Binding this site means satisfying two kinds of chemistry at once. The target is a tail protein from a viral metagenome, and the surface in question is mostly β-strand. Valines and an isoleucine make greasy patches that reward close packing, while histidine, serine and threonine side chains nearby want polar partners. Loops rich in asparagine, with one aspartate, border the strands. A binder must cover the first without burying the second unsatisfied.

Every structure and every verdict below was computed, not measured in a laboratory.

Target sequence: MATQLNTTTYSQINDDMNELLTSGAYSGVNITIYNDAGQTSIVNDVEGPIQNRKIGQIGYVASHTSSTTGQIVPGSITINFTDGTVIVAVDGVNNYWYSLQGIIFQPRRFGGM

Starting binder sequence: GPLSPKEIEEKILEIVAEYVYKKYKETGRLFVTLSDVLRVVKERLPDFEFESLESAYKAAAEALYYVYQNYLQ

Predicted starting complex, target first:
Amino acid sequence: MATQLNTTTYSQINDDMNELLTSGAYSGVNITIYNDAGQTSIVNDVEGPIQNRKIGQIGYVASHTSSTTGQIVPGSITINFTDGTVIVAVDGVNNYWYSLQGIIFQPRRFGGM
Amino acid sequence: GPLSPKEIEEKILEIVAEYVYKKYKETGRLFVTLSDVLRVVKERLPDFEFESLESAYKAAAEALYYVYQNYLQ
């Protein structure tokens, strides 16, 4: 079913990306981020829907005590897209789900060969 | 005198949390992008630079959680 985007699934999203890349069929991985486990509503940011955006890097911020507030801040995941945008998903606060899509190999060699 | 490192951290939290809550009131969604964090902090603290992208991510996470706990609970 749909996988939640949070620190408990951090290793799963990386494993899923690696599986797509090692299949030999894909040159990259795109992500779509949903507001719901049923994948019926796509999260929007300032650039519009987060749909089929190419992943550059996935980051992890561990749960920690804020030196400013003294509060225990939950862990979070960051998704850096190759277009330079980033989204932050804080555990239990930003309740997002995701799906991954392989980027079909684009043989620029026909244009360059 | 100049702000201490702790005072700067407090100001950053204030700046980003104000922005997050403003956007929540406008959109009903609790989120922030890194580019927004960098922009709003630069506007109010033009001499400040985050030490790393990870420190900016941490500031974003802290602000999101702060708004969640203090304004939405």

The starting binder is a small helical protein. Its first helix placed K6, E9, E10 and L13 near target S67 and T68. A loop and the start of helix 2 brought L30 and L34 to target V93 and V86. Helix 3 supplied most of the rest, from Y57 to Y68. This was the first reference.

### Design 1: L30F and Y57F

In the binder's loop, L30 packed on target V93, and its backbone hydrogen-bonded to N94. On helix 3, Y57 packed on target T78 and V86 and hydrogen-bonded to N80. Predicted binding was unchanged, so the reference stayed. F30 kept both of L30's contacts. F57 kept the packing but lost the hydrogen bond to N80, perhaps because the ring matters more here than the hydroxyl.

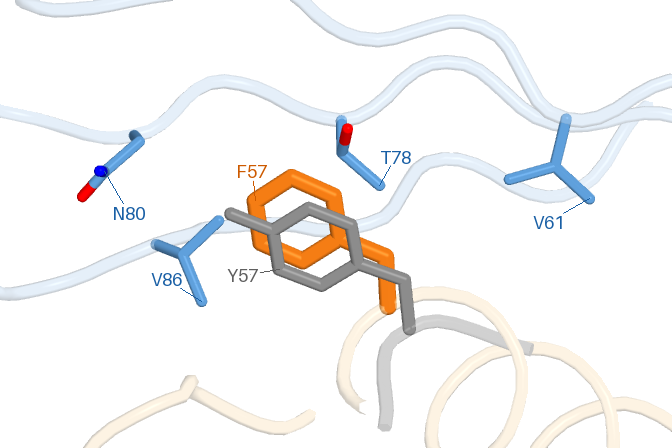
Y57F, with the old side chain in gray, the new one in orange and target residues V61, T78, N80 and V86 in blue. Dashes in these pictures mark polar contacts in a single prediction; the description keeps to bonds found in a majority of the models.

### Design 2: Y57S, A61M, Y65W and Y66Q

All four swaps sat on helix 3. Y57 had the contacts just described, Y65 packed on target V73 and P74, and Y66 on T69. A61 only grazed V73, S76 and V90. The result was a poorer predicted binder, and the reference stayed. None of the new side chains had a trustworthy modelled position. Small, polar S57 cannot replace a tyrosine's aromatic packing, which may have contributed, but the four effects can't be separated.

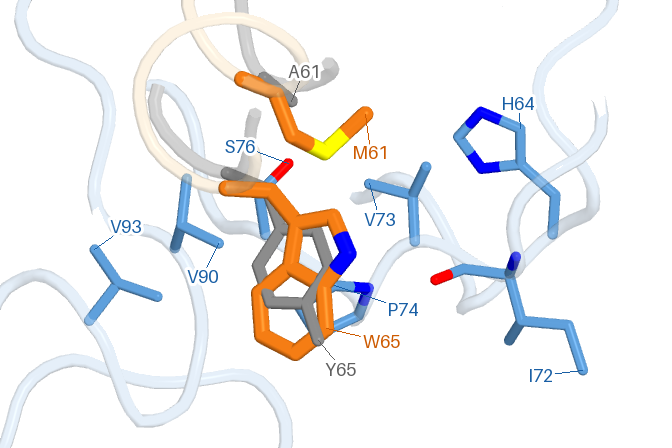
Y65W and A61M beside target residues H64, I72, V73, P74, S76, V90 and V93.

### Design 3: R29K and Y65H

Loop residue R29 lay close to target N35 and N44 without firm contact, while Y65 packed on V73 and P74. By the score, this pair matched the reference, which was kept. K29 formed a hydrogen bond to N35, and the binder's F31 newly packed on V43 and I87. H65 still packed on V73 and P74, likely because it also offers a flat ring.

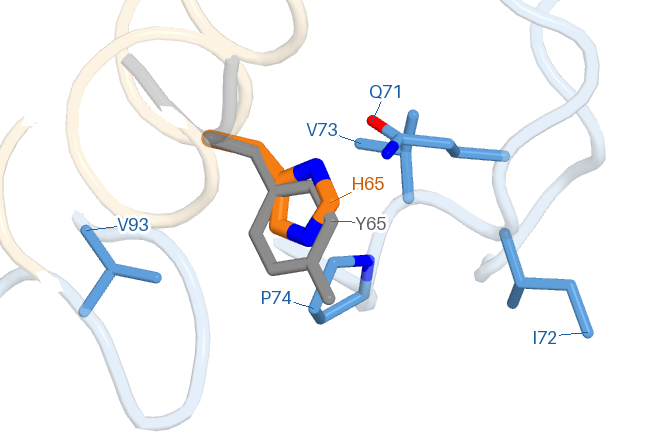
Y65H near target residues Q71, I72, V73, P74 and V93.

### Design 4: E9G and T33L

On helix 1, E9 hydrogen-bonded to target S67. T33, in the loop before helix 2, made only marginal contact with D45 and V86. Together the swaps were predicted to improve binding, and both were carried forward into a new reference. G9 gave up the hydrogen bond, keeping just a light touch on T68. L33 packed on D45, and F31 gained packing on I87. The extra hydrophobic surface of L33 may explain the gain, though E9G was never tested separately.

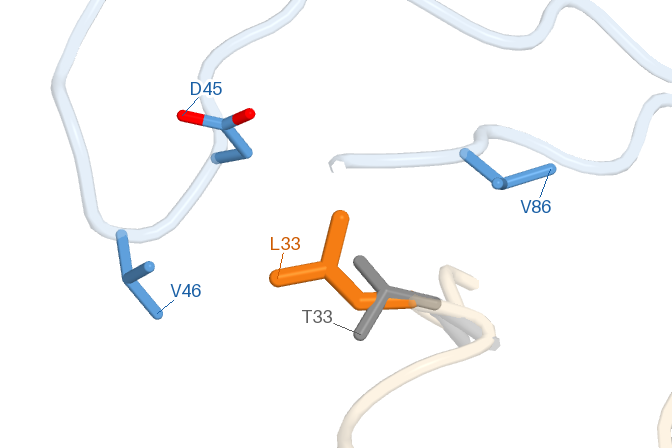
T33L beside target residues D45, V46 and V86.

### Design 5: Y68F and N70I

Near the end of helix 3, Y68 packed on target V93 and N70 skimmed Q71. These swaps brought a large predicted loss, and the reference stayed. Neither new side chain could be placed reliably. Phenylalanine keeps the ring and isoleucine adds a greasy group, so the contacts offer no clear reason for so steep a drop.

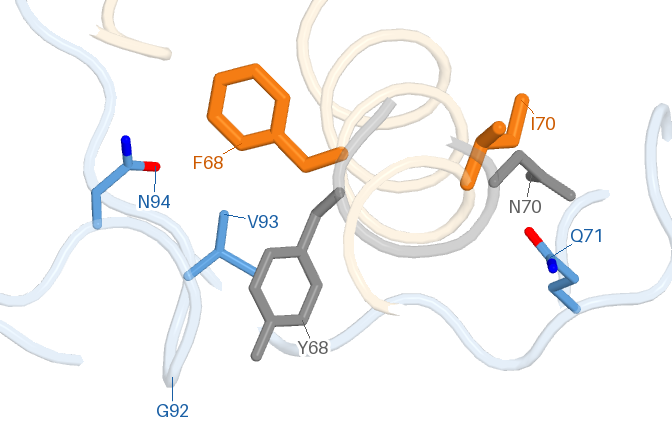
Y68F and N70I, laid onto the earlier design's pose, with target residues Q71, G92, V93 and N94.

### Design 6: L30F and K58E

L30 still packed on target V93 with its backbone bonded to N94. K58, on helix 3, packed on V61 and H64. Predicted binding was sharply reduced, leaving the reference in place. The model gave no dependable position for either replacement. L30F had been tolerated alongside Y57F, so suspicion falls on K58E, which reverses the charge at that position. The pair was not split to check.

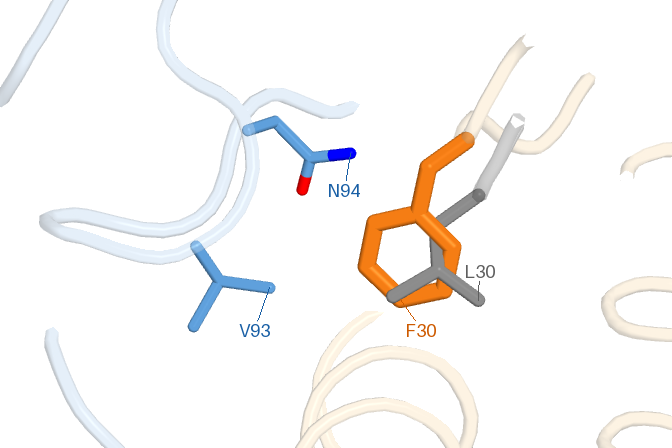
L30F beside target residues V93 and N94.

### Design 7: E10S and Y57N

E10, on helix 1, packed on target T68. Y57 packed on T78 and hydrogen-bonded to N80. This version was inferior by the score, and the reference held. S10 had only slight contact with T68. N57 packed on V61 and T78 but lost the bond to N80. Both replacements are smaller, and reduced packing is a plausible cause.

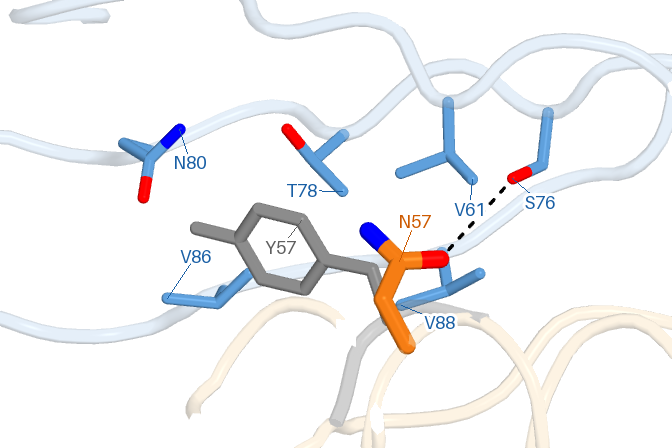
Y57N with target residues V61, S76, T78, N80, V86 and V88.

### Design 8: R29H and L64M

In this reference, R29 hydrogen-bonded to target N35, and L64 on helix 3 packed on V88 and V90. Predicted binding was essentially level, so neither swap was adopted. H29 merely brushed N35, while F31 gained packing on I50. M64 held both valines, as might be expected from another long, hydrophobic side chain.

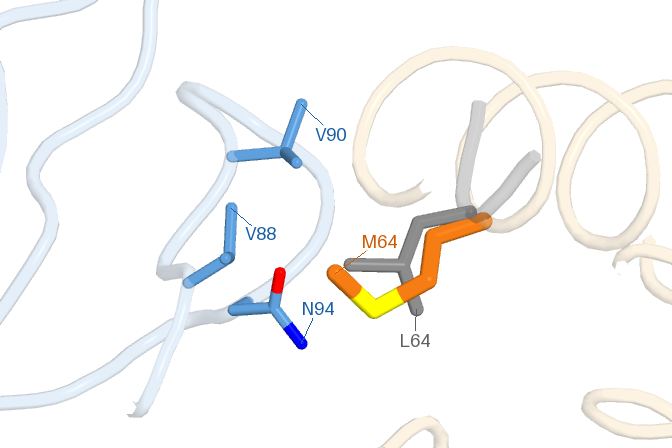
L64M near target residues V88, V90 and N94.

### Design 9: K58N and E62N

These neighbours on helix 3 faced the same polar patch. K58 packed on target V61 and H64. E62 hydrogen-bonded to H64 and S66 and packed on both, as well as on V73. The double swap was predicted to impair binding, and the reference remained. Neither asparagine settled into a credible position. Asparagine is shorter than either original and uncharged, so it may not recover their contacts.

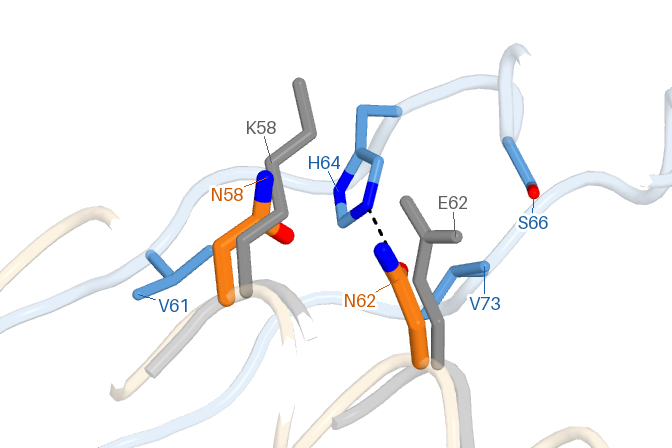
E62N and K58N facing target residues V61, H64, S66 and V73.

### Design 10: G9N and E62Y

G9 lay lightly against target T68, while E62 held its hydrogen bonds to H64 and S66. The outcome was a much poorer predicted binder, and the reference was retained. Again, neither new residue had a reliable pose. Tyrosine lacks glutamate's negative charge and is much bulkier, which could have upset this polar spot. G9N may have contributed too.

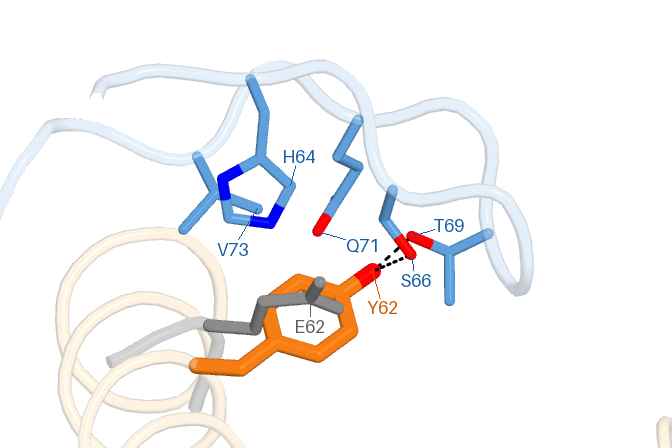
E62Y near target residues H64, S66, T69, Q71 and V73.

### Design 11: E10Q, L33K, L64Y and Y65V

E10 packed on target T68, L33 on D45, L64 on V88 and V90, and Y65 on V73, P74 and V93. Changing all four gave a predicted loss, and the reference did not move. The modelled positions of the new side chains were too uncertain to interpret. Y65V removes an aromatic ring that had packed on three residues, one possible cause among several.

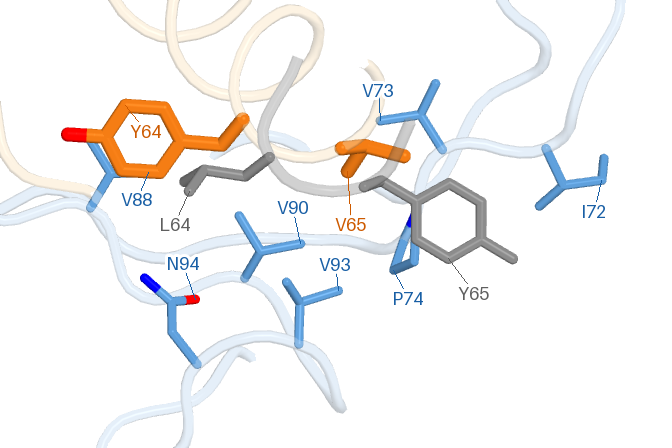
Y65V and L64Y beside target residues I72, V73, P74, V88, V90, V93 and N94.

### Design 12: L30F and L64V

L30 packed on target V93 with its backbone bonded to N94, and L64 packed on V88 and V90. The pair was inferior by the score, so the reference stayed. F30 actually added packing on N94 and a backbone hydrogen bond to Y96. V64 packed only on V90. The shorter side chain's lost contact with V88 is the likelier weakness.

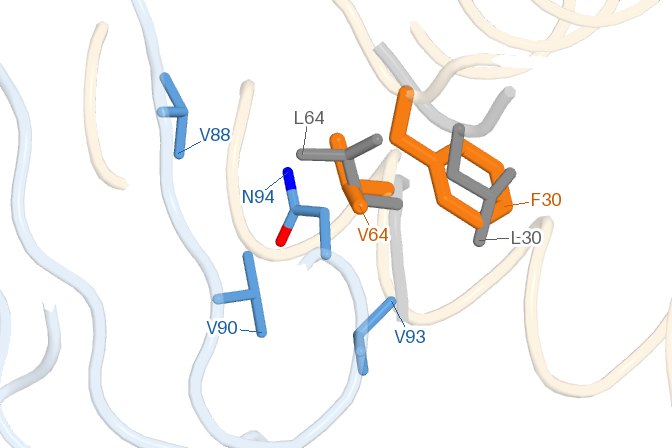
L30F and L64V with target residues V88, V90, V93 and N94.

### Design 13: R29H, L30M, V32A and Y66W

Three swaps fell in the loop. R29 hydrogen-bonded to target N35, L30 packed on V93 with its backbone bonded to N94, and V32 lay near V86, I87 and V88. On helix 3, Y66 packed on T69. Together they were superior by the score, and all four joined the reference. H29 packed on V43 and N44 and hydrogen-bonded to N44's backbone. M30 packed on V93 and N94, keeping its backbone bond to N94. A32 paired backbone to backbone with V88. W66 touched T69 and Q71 only lightly, and Y65 lost V93. The fuller loop contacts may account for the gain, but no single swap can claim it.

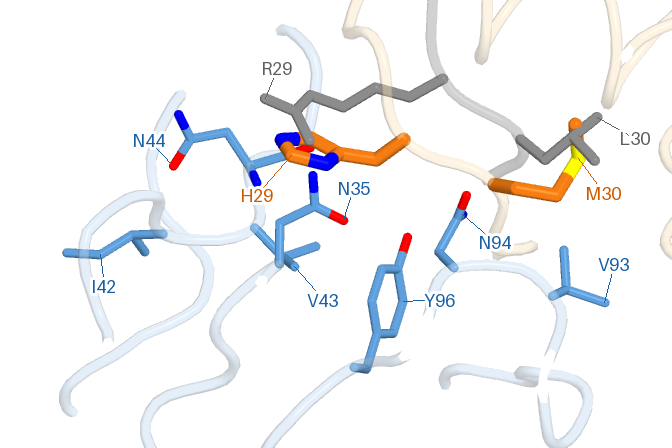
R29H and L30M near target residues N35, I42, V43, N44, V93, N94 and Y96.

### Design 14: A32F and Y57F

A32 was now bonded through its backbone to target V88, and Y57 packed on V61 and T78. Predicted binding fell heavily, and the reference was kept. Neither phenylalanine had a convincing placement. Since Y57F had been neutral alongside L30F, the bulk of F32 in place of a tiny alanine is the likelier problem, though the pairing leaves doubt.

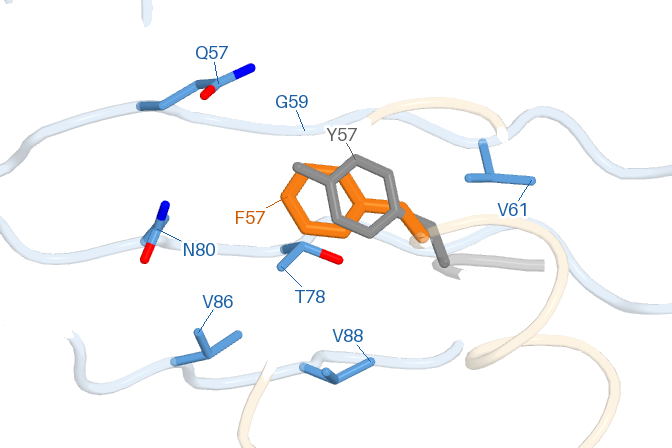
Y57F with target residues Q57, G59, V61, T78, N80, V86 and V88.

### Design 15: L53E and A60Q

Both positions are on helix 3. L53 had no steady target contact, while A60 packed on V88. The swaps yielded a poorer predicted binder, and the reference stood. E53 still touched nothing steadily, and Q60 still packed on V88. Elsewhere, H29 lost V43 and Y57 lost V61. Those losses fit the result, but the contacts don't show which swap caused them.

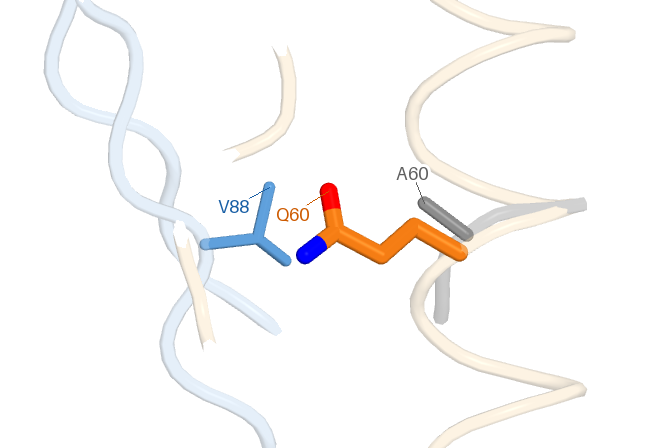
A60Q beside target residue V88.

### Design 16: L34V and K58I

At the start of helix 2, L34 packed on target V86 and paired with it backbone to backbone. K58 packed on V61 and H64. The pair was predicted to improve binding, and both swaps were carried forward. V34 preserved both of L34's interactions. I58 kept H64 but lost V61, while L33 gained I87 and Y57 gained V86. K58 had been making only packing contacts, a role a hydrophobic isoleucine may fill well.

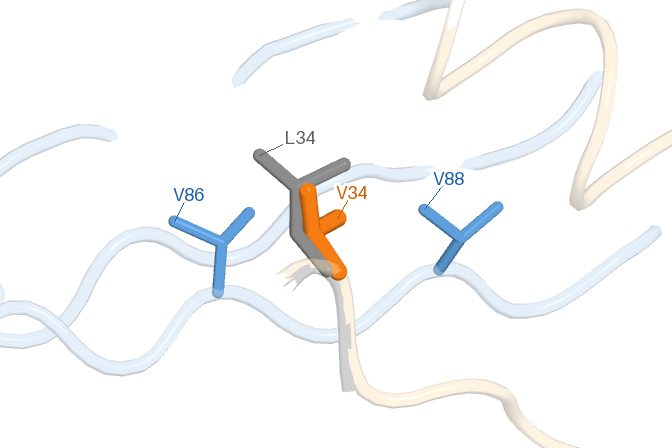
L34V beside target residues V86 and V88.

### Design 17: F31E and Y57F

Loop residue F31 packed on target V43, D45, I50, I87 and A89. Y57 packed on V61, T78, V86 and V88. The consequence was a large predicted loss, with the reference unchanged. E31 had only faint contact with N44, N94 and Y96, and F57 kept just T78 and V86. The binder's K23 also lost its salt bridge with D45, and L64 lost V88. A charged side chain is a poor substitute for an aromatic one in such a greasy pocket, which probably explains much of the drop.

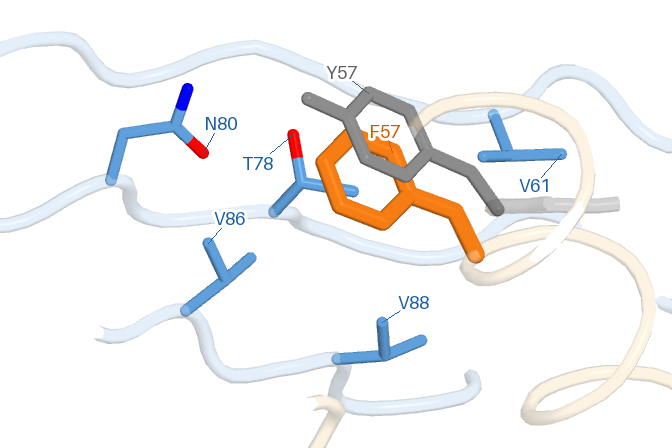
Y57F with target residues V61, T78, N80, V86 and V88.

### Design 18: F31E and L53E

F31 had the same five packing partners, and L53 still had no steady target contact. Predicted binding was again far weaker, so the reference survived. Neither glutamate could be positioned with confidence. Loss of F31's hydrophobic packing is again the simplest inference, although L53E was present too.

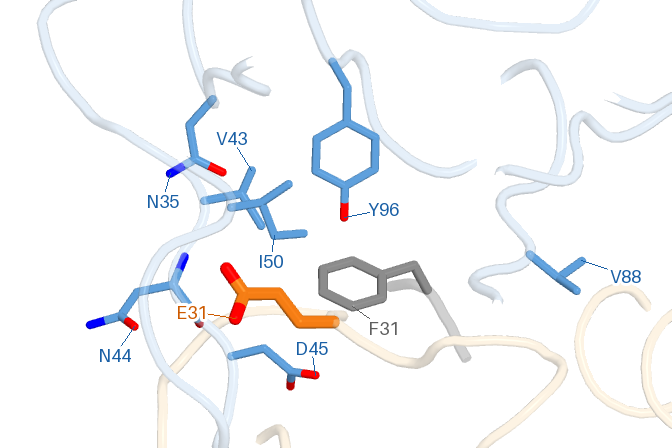
F31E, laid onto the earlier design's pose, with target residues N35, V43, N44, D45, I50, V88 and Y96.

### The best design

The overall best was Design 16, a far better predicted binder than the start. It carries E9G, R29H, L30M, V32A, T33L, L34V, K58I and Y66W.

Final binder sequence: GPLSPKEIGEKILEIVAEYVYKKYKETGHMFALVSDVLRVVKERLPDFEFESLESAYIAAAEALYWVYQNYLQ

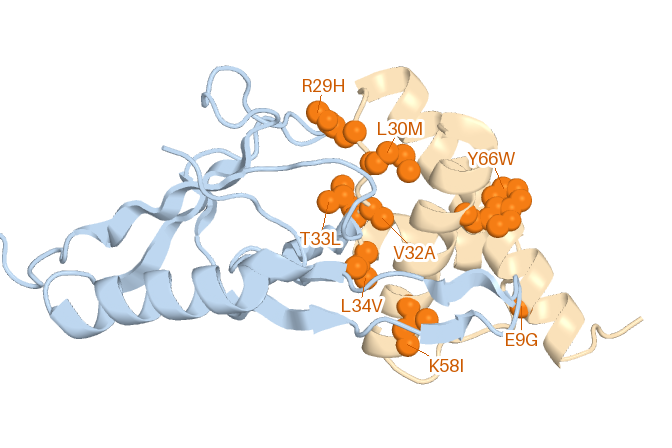
The whole final complex, with the target in pale blue, the binder in pale orange and the side chains that differ from the start as orange spheres.

### What this target wants from a binder

The predictions favor a hydrophobic, aromatic anchor at binder position 31, set among target V43, I50, I87 and A89. Both designs with glutamate there fell far behind. Around it, leucine at 33 and small alanine at 32 appeared in improved designs, while phenylalanine at 32 came with a heavy loss. Position 34 can be valine, which keeps the packing and backbone pairing with V86.

On helix 3, position 64 favors a long hydrophobic side chain over V88 and V90: leucine and methionine held both, while valine reached only one. Position 57 favors an aromatic ring. Phenylalanine was neutral in one pairing, but its other two appearances came with damaging partners, so tyrosine is the safer choice. At 65, tyrosine or histidine looks preferable to valine, with the caution that valine was tested only in a group.

Polar chemistry matters most at position 62, where glutamate bonds to H64 and S66; designs with asparagine or tyrosine there did worse. Next door, position 58 seems to favor isoleucine over glutamate or asparagine, though each was tested with a partner. K23 is worth keeping for its salt bridge with D45.

What to avoid, then, is charge in the greasy pocket, bulk at position 32 and the loss of glutamate at 62. Many swaps were tested together, so these preferences are best treated as predictions to be tested one at a time.